Target, a DUF3224 family protein from Nitrososphaeraceae: MDSTFATINTNSLDSEAIDLGDPFFVQQYQADVEKPKTINMSVTGSFTGRGILNGTVTISVEGNATETLRNNETSYLQGTAKYVTDSGDGVASYKFEAIGTYNPDGTFESRGSAVFNDGATGELSPLSNTVGIYKDRVDSSGNSTFLMWHWK

Starting binder: SEEELEELEEELEELEDKEETARNAIKAMKEWGLPEEQIEKVEKFLKKVLSRKSEVKKEIKELQ

Modelled complex:
Amino acid sequence: MDSTFATINTNSLDSEAIDLGDPFFVQQYQADVEKPKTINMSVTGSFTGRGILNGTVTISVEGNATETLRNNETSYLQGTAKYVTDSGDGVASYKFEAIGTYNPDGTFESRGSAVFNDGATGELSPLSNTVGIYKDRVDSSGNSTFLMWHWK
Amino acid sequence: SEEELEELEEELEELEDKEETARNAIKAMKEWGLPEEQIEKVEKFLKKVLSRKSEVKKEIKELQ
């Protein structure tokens, strides 16, 4: 019997696998846990948070997100975020897009991308024109954790 | 001196915010199972914040 599917050498793929390393940003925030009530309904809101960049730089985060419910368990997320260092001289911003899932235990988890705008300043200037990928987890009380990795 | 006290009180408030942010980050990193080396970076930052916080509290007390 002739296989119509080529065998993939997993050792070769492992040597070329993407290595994200450690997350460069860890953020906590309080989320509104209100789920959109109707499939294709969109809900827009603002958010704020605090985080640490590269283990040493404290960051204030603010932004806006739009959530669109695609089915009973799945939402599409898009929005913008702005990072400001405590000194105020570091500023960066990005647009994000993600898919999120409502779990039976009342938690919400999402995975997405962040595309940083040109023009980041100060300590945040290396973020200019970079791409990050992120994971986000919201517990049933709205306590939220956000992690981001550089896409190398 | 009154100006010095106000500046120290502002710094203390900033340090308390940095402490909270670092403690929350460490908790999250542990819950996510991140490498200890990365967690240690934030723990070192927290130690610096706590050390400076202790110094500021002492200076405030000496000015009162």
């Amino acid at each position: 019997m002739d296989s119509t599917f080529a065998t993939i050498n997993t050792n070769s793929l492992d040597s070329e696998a993407i290595d994200l390393g450690d997350p460069f940003f860890v953020q906590q925030y309080q989320a509104d846990v209100e789920k959109p009530k109707t499939i294709n309904m969109s809900v827009t809101g603002s958010f704020t948070g605090r985080g640490i960049l590269n283990g040493t730089v404290t960051i204030s985060v603010e932004g806006n997100a739009t959530e669109t419910l695609r089915n009973n368990e799945t939402s599409y997320l898009q929005g913008t975020a702005k990072y400001v260092t405590d000194s105020g001289d570091g500023v960066a911003s990005y647009k994000f897009e993600a898919i999120g899932t409502y779990n039976p235990d009342g938690t919400f988890e999402s995975r997405g991308s962040a595309v940083f705008n040109d023009g980041a300043t100060g300590e945040l200037s290396p973020l200019s024109n970079t791409v990050g990928i992120y994971k986000d987890r919201v517990d049933s009380s709205g306590n939220s954790t956000f992690l981001m990795w550089h896409w190398k | 001196s009154e100006e010095e006290l106000e500046e120290l009180e502002e710094e203390l408030e900033e340090l308390e915010d940095k402490e909270e942010t670092a403690r929350n980050a460490i908790k999250a990193m542990k819950e996510w199972g991140l490498p200890e080396e990365q967690i240690e970076k934030v723990e070192k930052f927290l130690k610096k914040v706590l050390s400076r916080k202790s110094e500021v509290k002492k200076e405030i007390k000496e000015l009162q």

The site spans target strand residues V26, Q28, R50, G51, I52, T56, T58, K135, R137, T145 and L147, plus loop residues D22, P23, N54, G55 and D86. The binder meets it with two helices joined by a loop. All structures and binding effects here are model predictions, so experiments could disagree. Each variant is made from the best design so far, called the parent.

## Variant 1

Q: Does L34->M, in the binder's loop, leave predicted binding unchanged?

A: No, it goes down. Methionine rests on target P23 as leucine does, but binder K18 loses its hydrogen bond to target T58 and its salt bridge to D86. The local contacts don't explain this distant change.

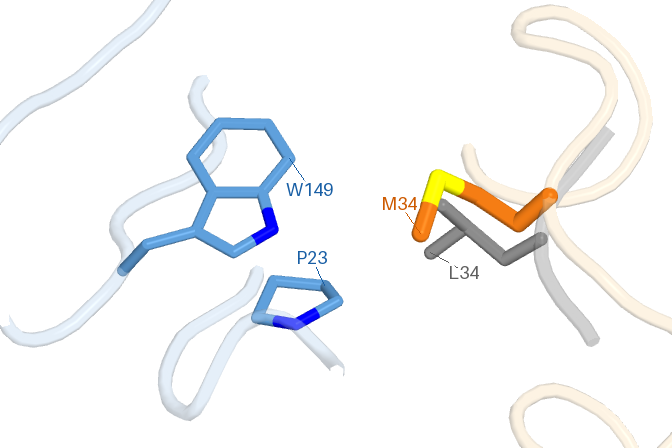
L34->M near target P23 and W149, with the old side chain gray, the new one orange and target residues blue. In every panel, a dashed line is a polar contact in that particular model; the text counts only contacts that most of the models share.

## Variant 2

Q: Does T21->H, in helix 1, reduce predicted binding?

A: Yes, sharply. Threonine fits against target R50, G51 and I52, whereas the histidine variant has no reliable placement. Its ring is probably too bulky here.

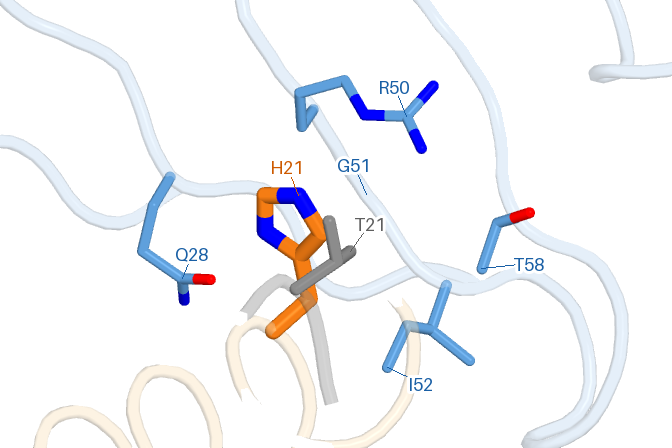
T21->H beside target R50, G51 and I52.

## Variant 3

Q: Is any binding benefit expected from E14->M in helix 1 with L50->I in helix 2?

A: Yes, a predicted benefit, and this becomes the parent. Neither position touches the target consistently before or after, though binder K18 now also packs against target T58. The gain can't be assigned to either mutation alone.

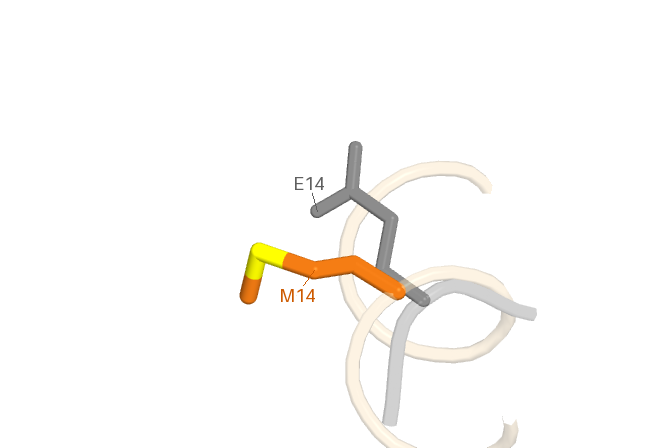
E14->M, with no target residue close enough to draw.

## Variant 4

Q: Would K18->L, in helix 1, be expected to bind better or worse than the parent?

A: Much worse in the prediction, with no dependable binding mode. Lysine lies against target T58, hydrogen-bonds to it and pairs with the negative D86. Leucine can supply neither polar interaction, which likely explains the loss.

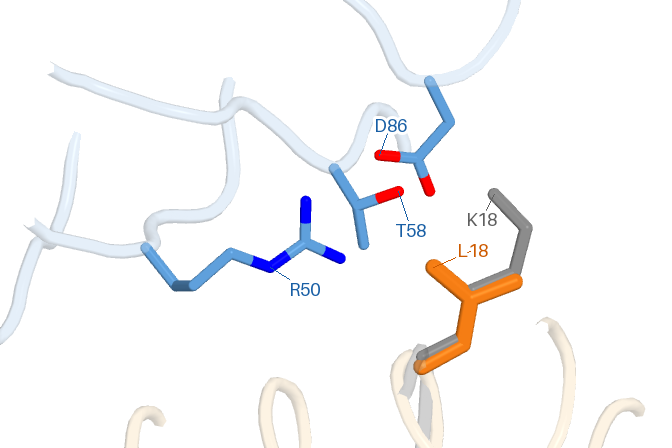
K18->L laid onto the parent's pose, near target R50, T58 and D86.

## Variant 5

Q: Is L34->I in the loop with F45->Y in helix 2 worth synthesizing for tighter binding?

A: No, it is predicted to bind far worse. Isoleucine keeps target P23 and adds L147, while tyrosine keeps I52 and T56 and hydrogen-bonds to T58. Despite gains elsewhere, binder K18 and T21 lose their hydrogen bonds to target T58 and R50. Either mutation could be responsible.

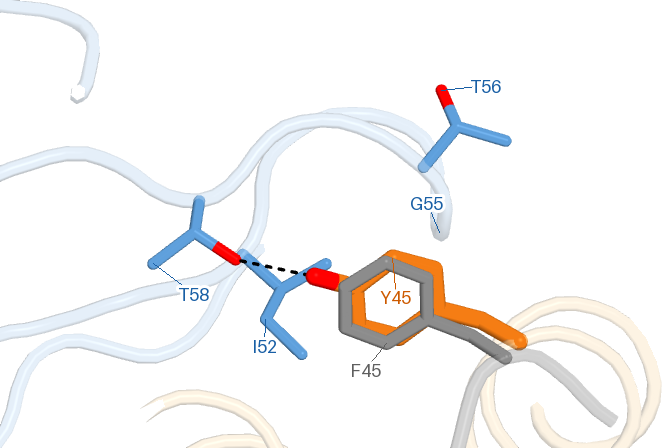
F45->Y beside target I52, T56 and T58.

## Variant 6

Q: Is K18->F in helix 1 with Q38->I in helix 2 predicted to be enhancing, neutral or detrimental for affinity?

A: Strongly detrimental, and the complex becomes uncertain. Phenylalanine cannot reproduce lysine's bonds to target T58 and D86, nor isoleucine the glutamine's hydrogen bond to the target P23 backbone. Losing lysine may be enough, given K18->L.

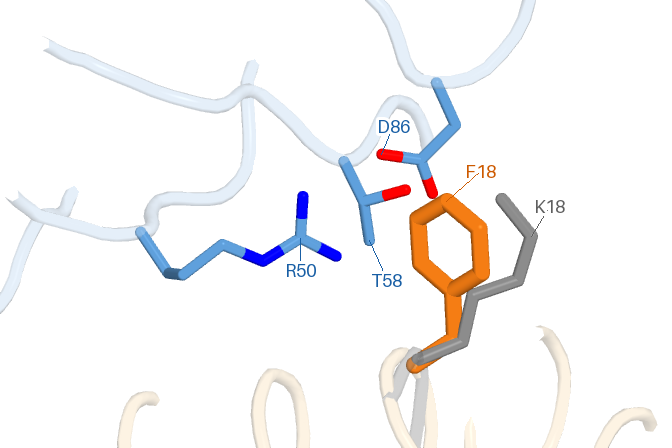
K18->F laid onto the parent's pose, near target R50, T58 and D86.

## Variant 7

Q: Does A25->R, in helix 1, leave predicted binding unchanged?

A: No, it falls steeply. Alanine's methyl group sits against target I52, and with arginine the binder finds no convincing position. A long, charged side chain probably can't fit this close, nonpolar spot.

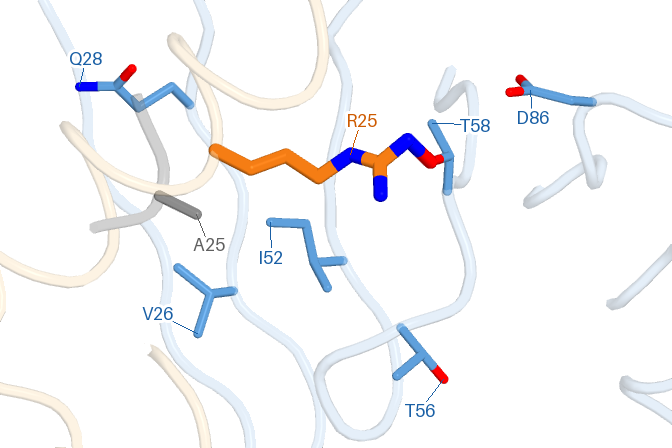
A25->R near target V26, Q28 and I52.

## Variant 8

Q: Does Q38->T, in helix 2, reduce predicted binding?

A: No, it holds about level, and the parent stays. Glutamine touches target D22 and P23 and hydrogen-bonds to the P23 backbone. Threonine gives up P23 but hydrogen-bonds to D22, apparently an even trade.

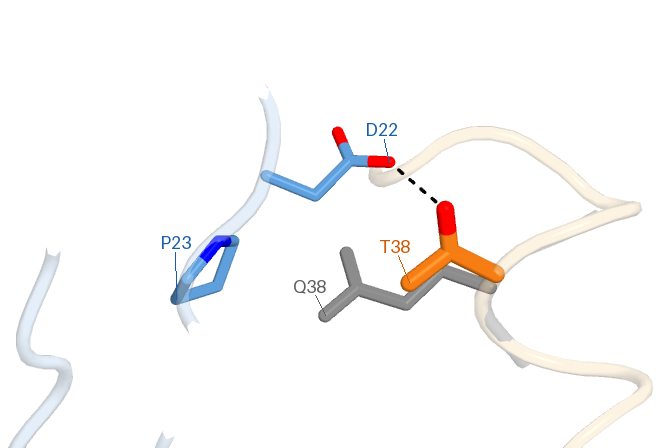
Q38->T beside target D22 and P23.

## Variant 9

Q: Is any binding benefit expected from A25->G, in helix 1?

A: None; it is a predicted liability. Glycine loses target I52 and only grazes V26 and Q28, and binder T21 and Q38 lose hydrogen bonds amid other shifts. Glycine also tends to loosen helices. With arginine faring worse still, a small side chain seems to suit best.

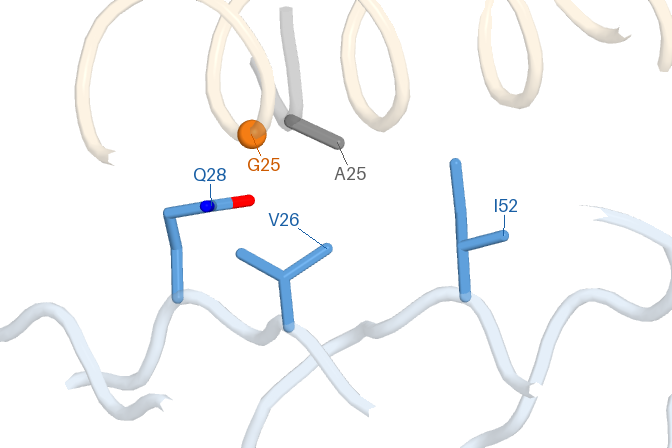
A25->G near target V26, Q28 and I52.

## Variant 10

Q: Would F45->I, in helix 2, be expected to bind better or worse than the parent?

A: Far worse in the model, which cannot place it reliably. Phenylalanine covers target I52, T56 and T58. Isoleucine is also hydrophobic, but probably lacks the reach and flat shape to span that patch.

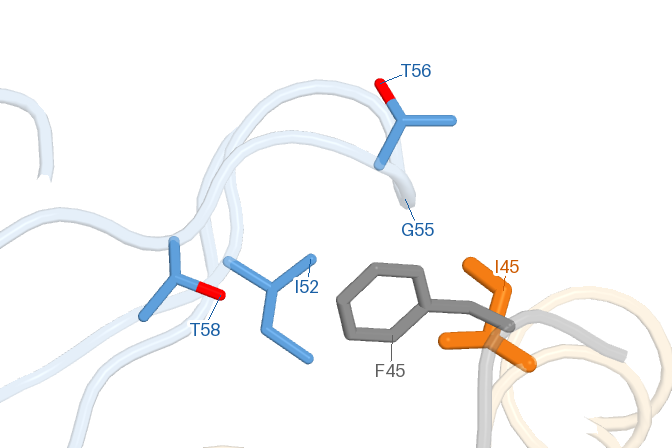
F45->I beside target I52, T56 and T58.

## Variant 11

Q: Is W32->F, in helix 1, worth synthesizing for tighter binding?

A: No, predicted binding is weaker. Tryptophan lies against target K135, R137, T145 and L147, while phenylalanine keeps all but K135. The larger ring system seems to cover these side chains more fully.

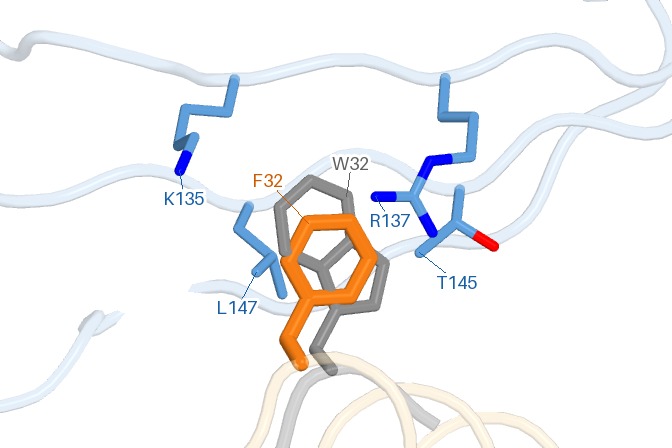
W32->F among target K135, R137, T145 and L147.

## Variant 12

Q: Is V42->M, in helix 2, predicted to be enhancing, neutral or detrimental for affinity?

A: Highly detrimental. Valine only brushes target I52 and G55, whereas methionine packs against I52. Some contacts appear elsewhere, but binder K18 loses its bonds to target T58 and D86, and binder T21 its hydrogen bond to R50. The extra length may push the binder out of position.

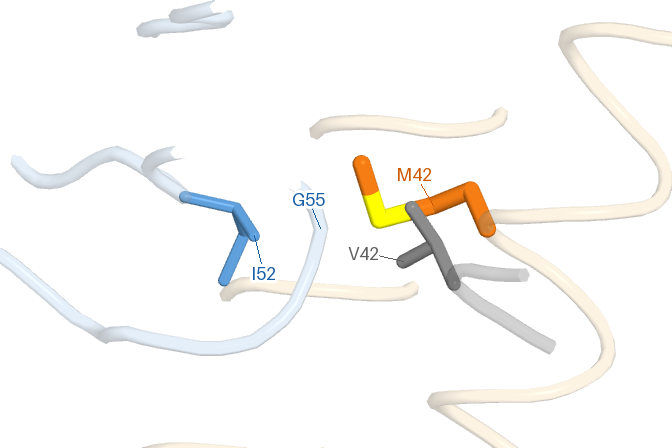
V42->M beside target I52 and G55.

## Variant 13

Q: Does F45->Y alone, in helix 2, leave predicted binding unchanged?

A: No, it drops a long way, so tyrosine is enough to account for variant 5. The ring still meets target I52 and T56, and Y45 hydrogen-bonds to T58, while binder K18 and T21 again lose their hydrogen bonds. The new hydroxyl may compete with K18 for target T58.

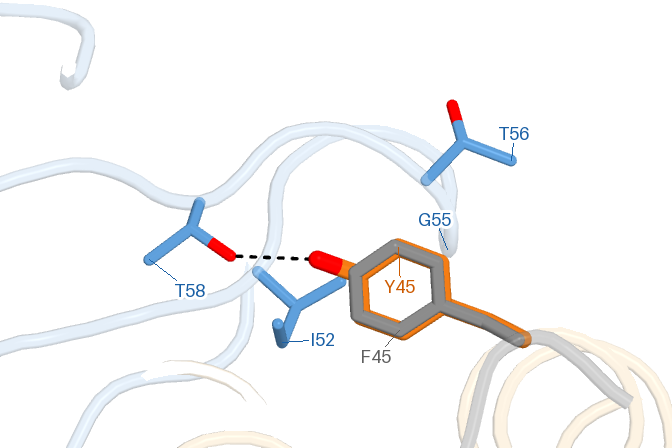
F45->Y beside target I52, G55, T56 and T58.

## Variant 14

Q: Does T21->L in helix 1 with Q38->L in helix 2 reduce predicted binding?

A: Yes, greatly. L21 keeps threonine's packing on target R50, G51, I52 and T58 but loses the hydrogen bond to R50. L38 still touches target P23 but loses its backbone hydrogen bond and the D22 contact. Binder K41 also stops bonding to target N54. Lost polar pairing is a plausible cause, though neither mutation is isolated.

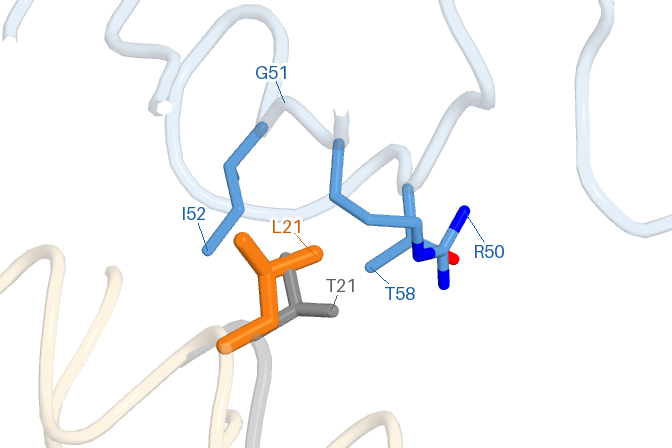
T21->L beside target R50, G51, I52 and T58.

## Variant 15

Q: Is any binding benefit expected from D17->L, in helix 1?

A: Yes, predicted binding improves, making this the new parent. Aspartate forms a salt bridge with target R50 in the starting design but hardly reaches it in the outgoing parent. Leucine packs against R50, probably using arginine's hydrocarbon stretch, and generally suits helices better. Binder P35 also gains target D22, while binder T21 and A25 slip off I52.

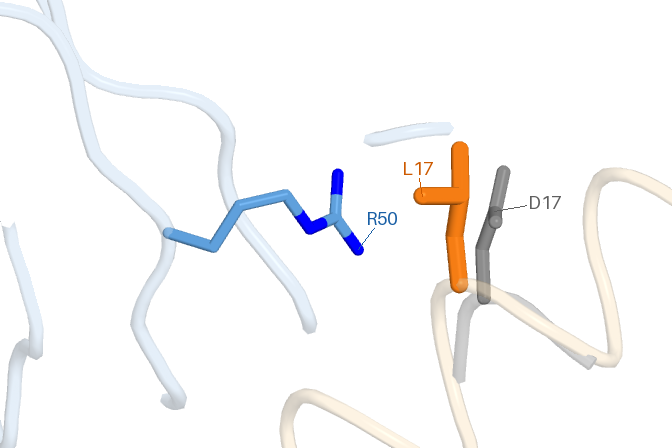
D17->L beside target R50.

## Variant 16

Q: Would E6->K, in helix 1, be expected to bind better or worse than the parent?

A: Neither; the prediction is about the same, and the parent stays. Neither side chain keeps contact with the target, so reversing this charge seems to matter little.

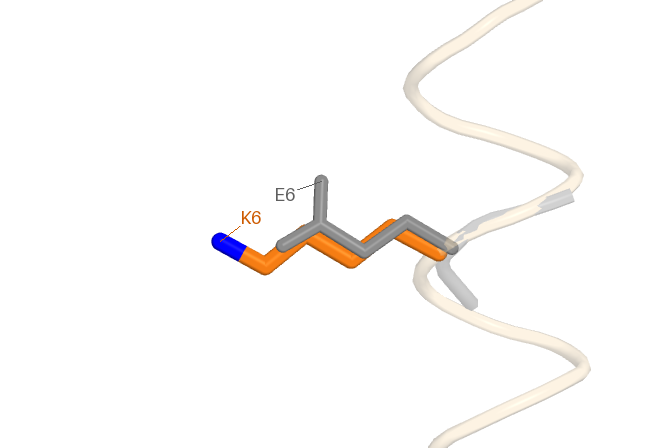
E6->K, with no target residue close enough to draw.

## Variant 17

Q: Is T21->K in helix 1 with K41->R in helix 2 worth synthesizing for tighter binding?

A: No, it is predicted to bind much worse, with no trustworthy pose. In the parent, T21 hydrogen-bonds to target R50, and K41 touches target G55 and bonds to the N54 backbone. Lysine at 21 would put bulk and positive charge beside R50, but a contribution from K41->R can't be excluded.

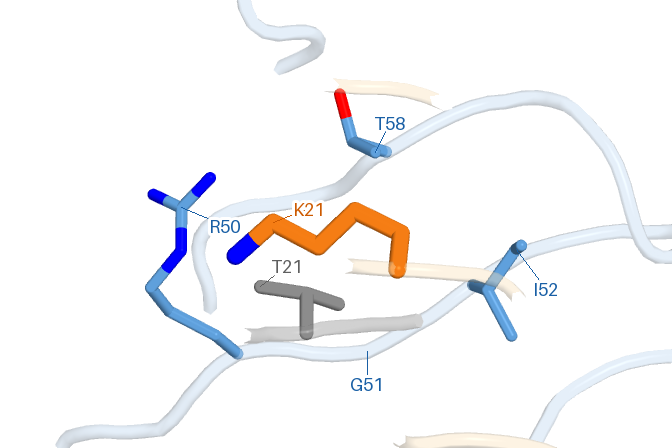
T21->K beside target R50, G51, I52 and T58.

## Variant 18

Q: Is E36->Q, in helix 2, predicted to be enhancing, neutral or detrimental for affinity?

A: Roughly neutral, so the parent is kept. Neither glutamate nor glutamine has a lasting target contact, suggesting that this charge is dispensable.

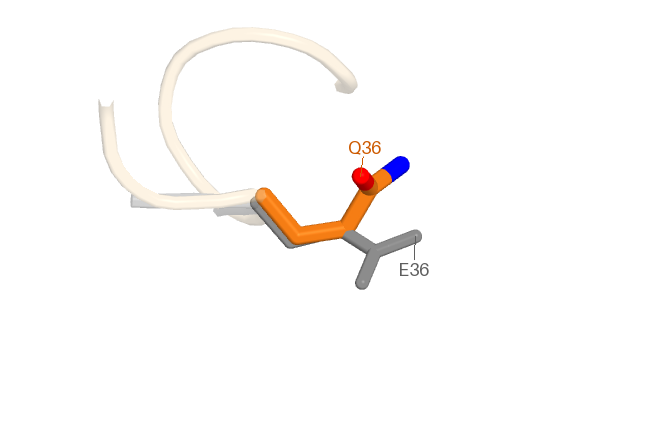
E36->Q, with no target residue close enough to draw.

## Variant 19

Q: Does P35->R, in the loop, leave predicted binding unchanged?

A: No, it goes up, and the mutation is kept. Proline simply rests on target D22. Arginine keeps that contact and adds a salt bridge to the acidic side chain, the likely source of the gain.

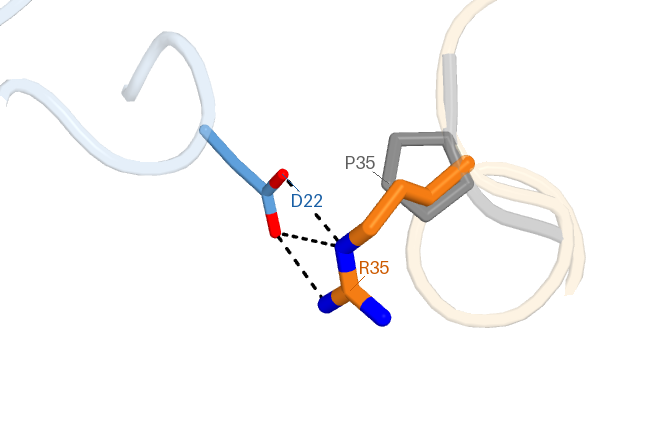
P35->R beside target D22.

## The final design

The best design overall: SEEELEELEEELEMLELKEETARNAIKAMKEWGLREEQIEKVEKFLKKVISRKSEVKKEIKELQ

It carries E14->M, D17->L, P35->R and L50->I, and is predicted to bind far better than the start, with a confidently modelled interface. In this complex, binder M14 also packs against target D86.

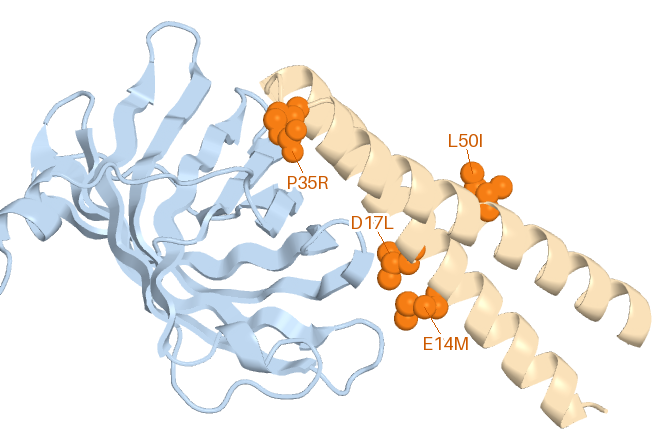
The final complex, with the target pale blue, the binder pale orange and side chains that differ from the start as orange spheres.

## What this target wants

The predictions favor a polar anchor on binder helix 1: K18 bonding to target T58 and D86, and compact T21 hydrogen-bonding to R50. Hydrophobic coverage surrounds it, with binder L17 on target R50, F45 across I52, T56 and T58, W32 over K135, T145 and L147, and L34 on P23. At the target's D22 and P23 loop, they favor a positive side chain at binder 35 and accept either glutamine or threonine at 38.

The predictions argue against hydrophobic replacements for binder K18, added bulk at 21, 25 or 42, glycine at 25, a smaller ring at 32, methionine at 34, and tyrosine or isoleucine at 45. Above all, they disfavor new contacts that come at the cost of the bonds made by binder K18 and T21.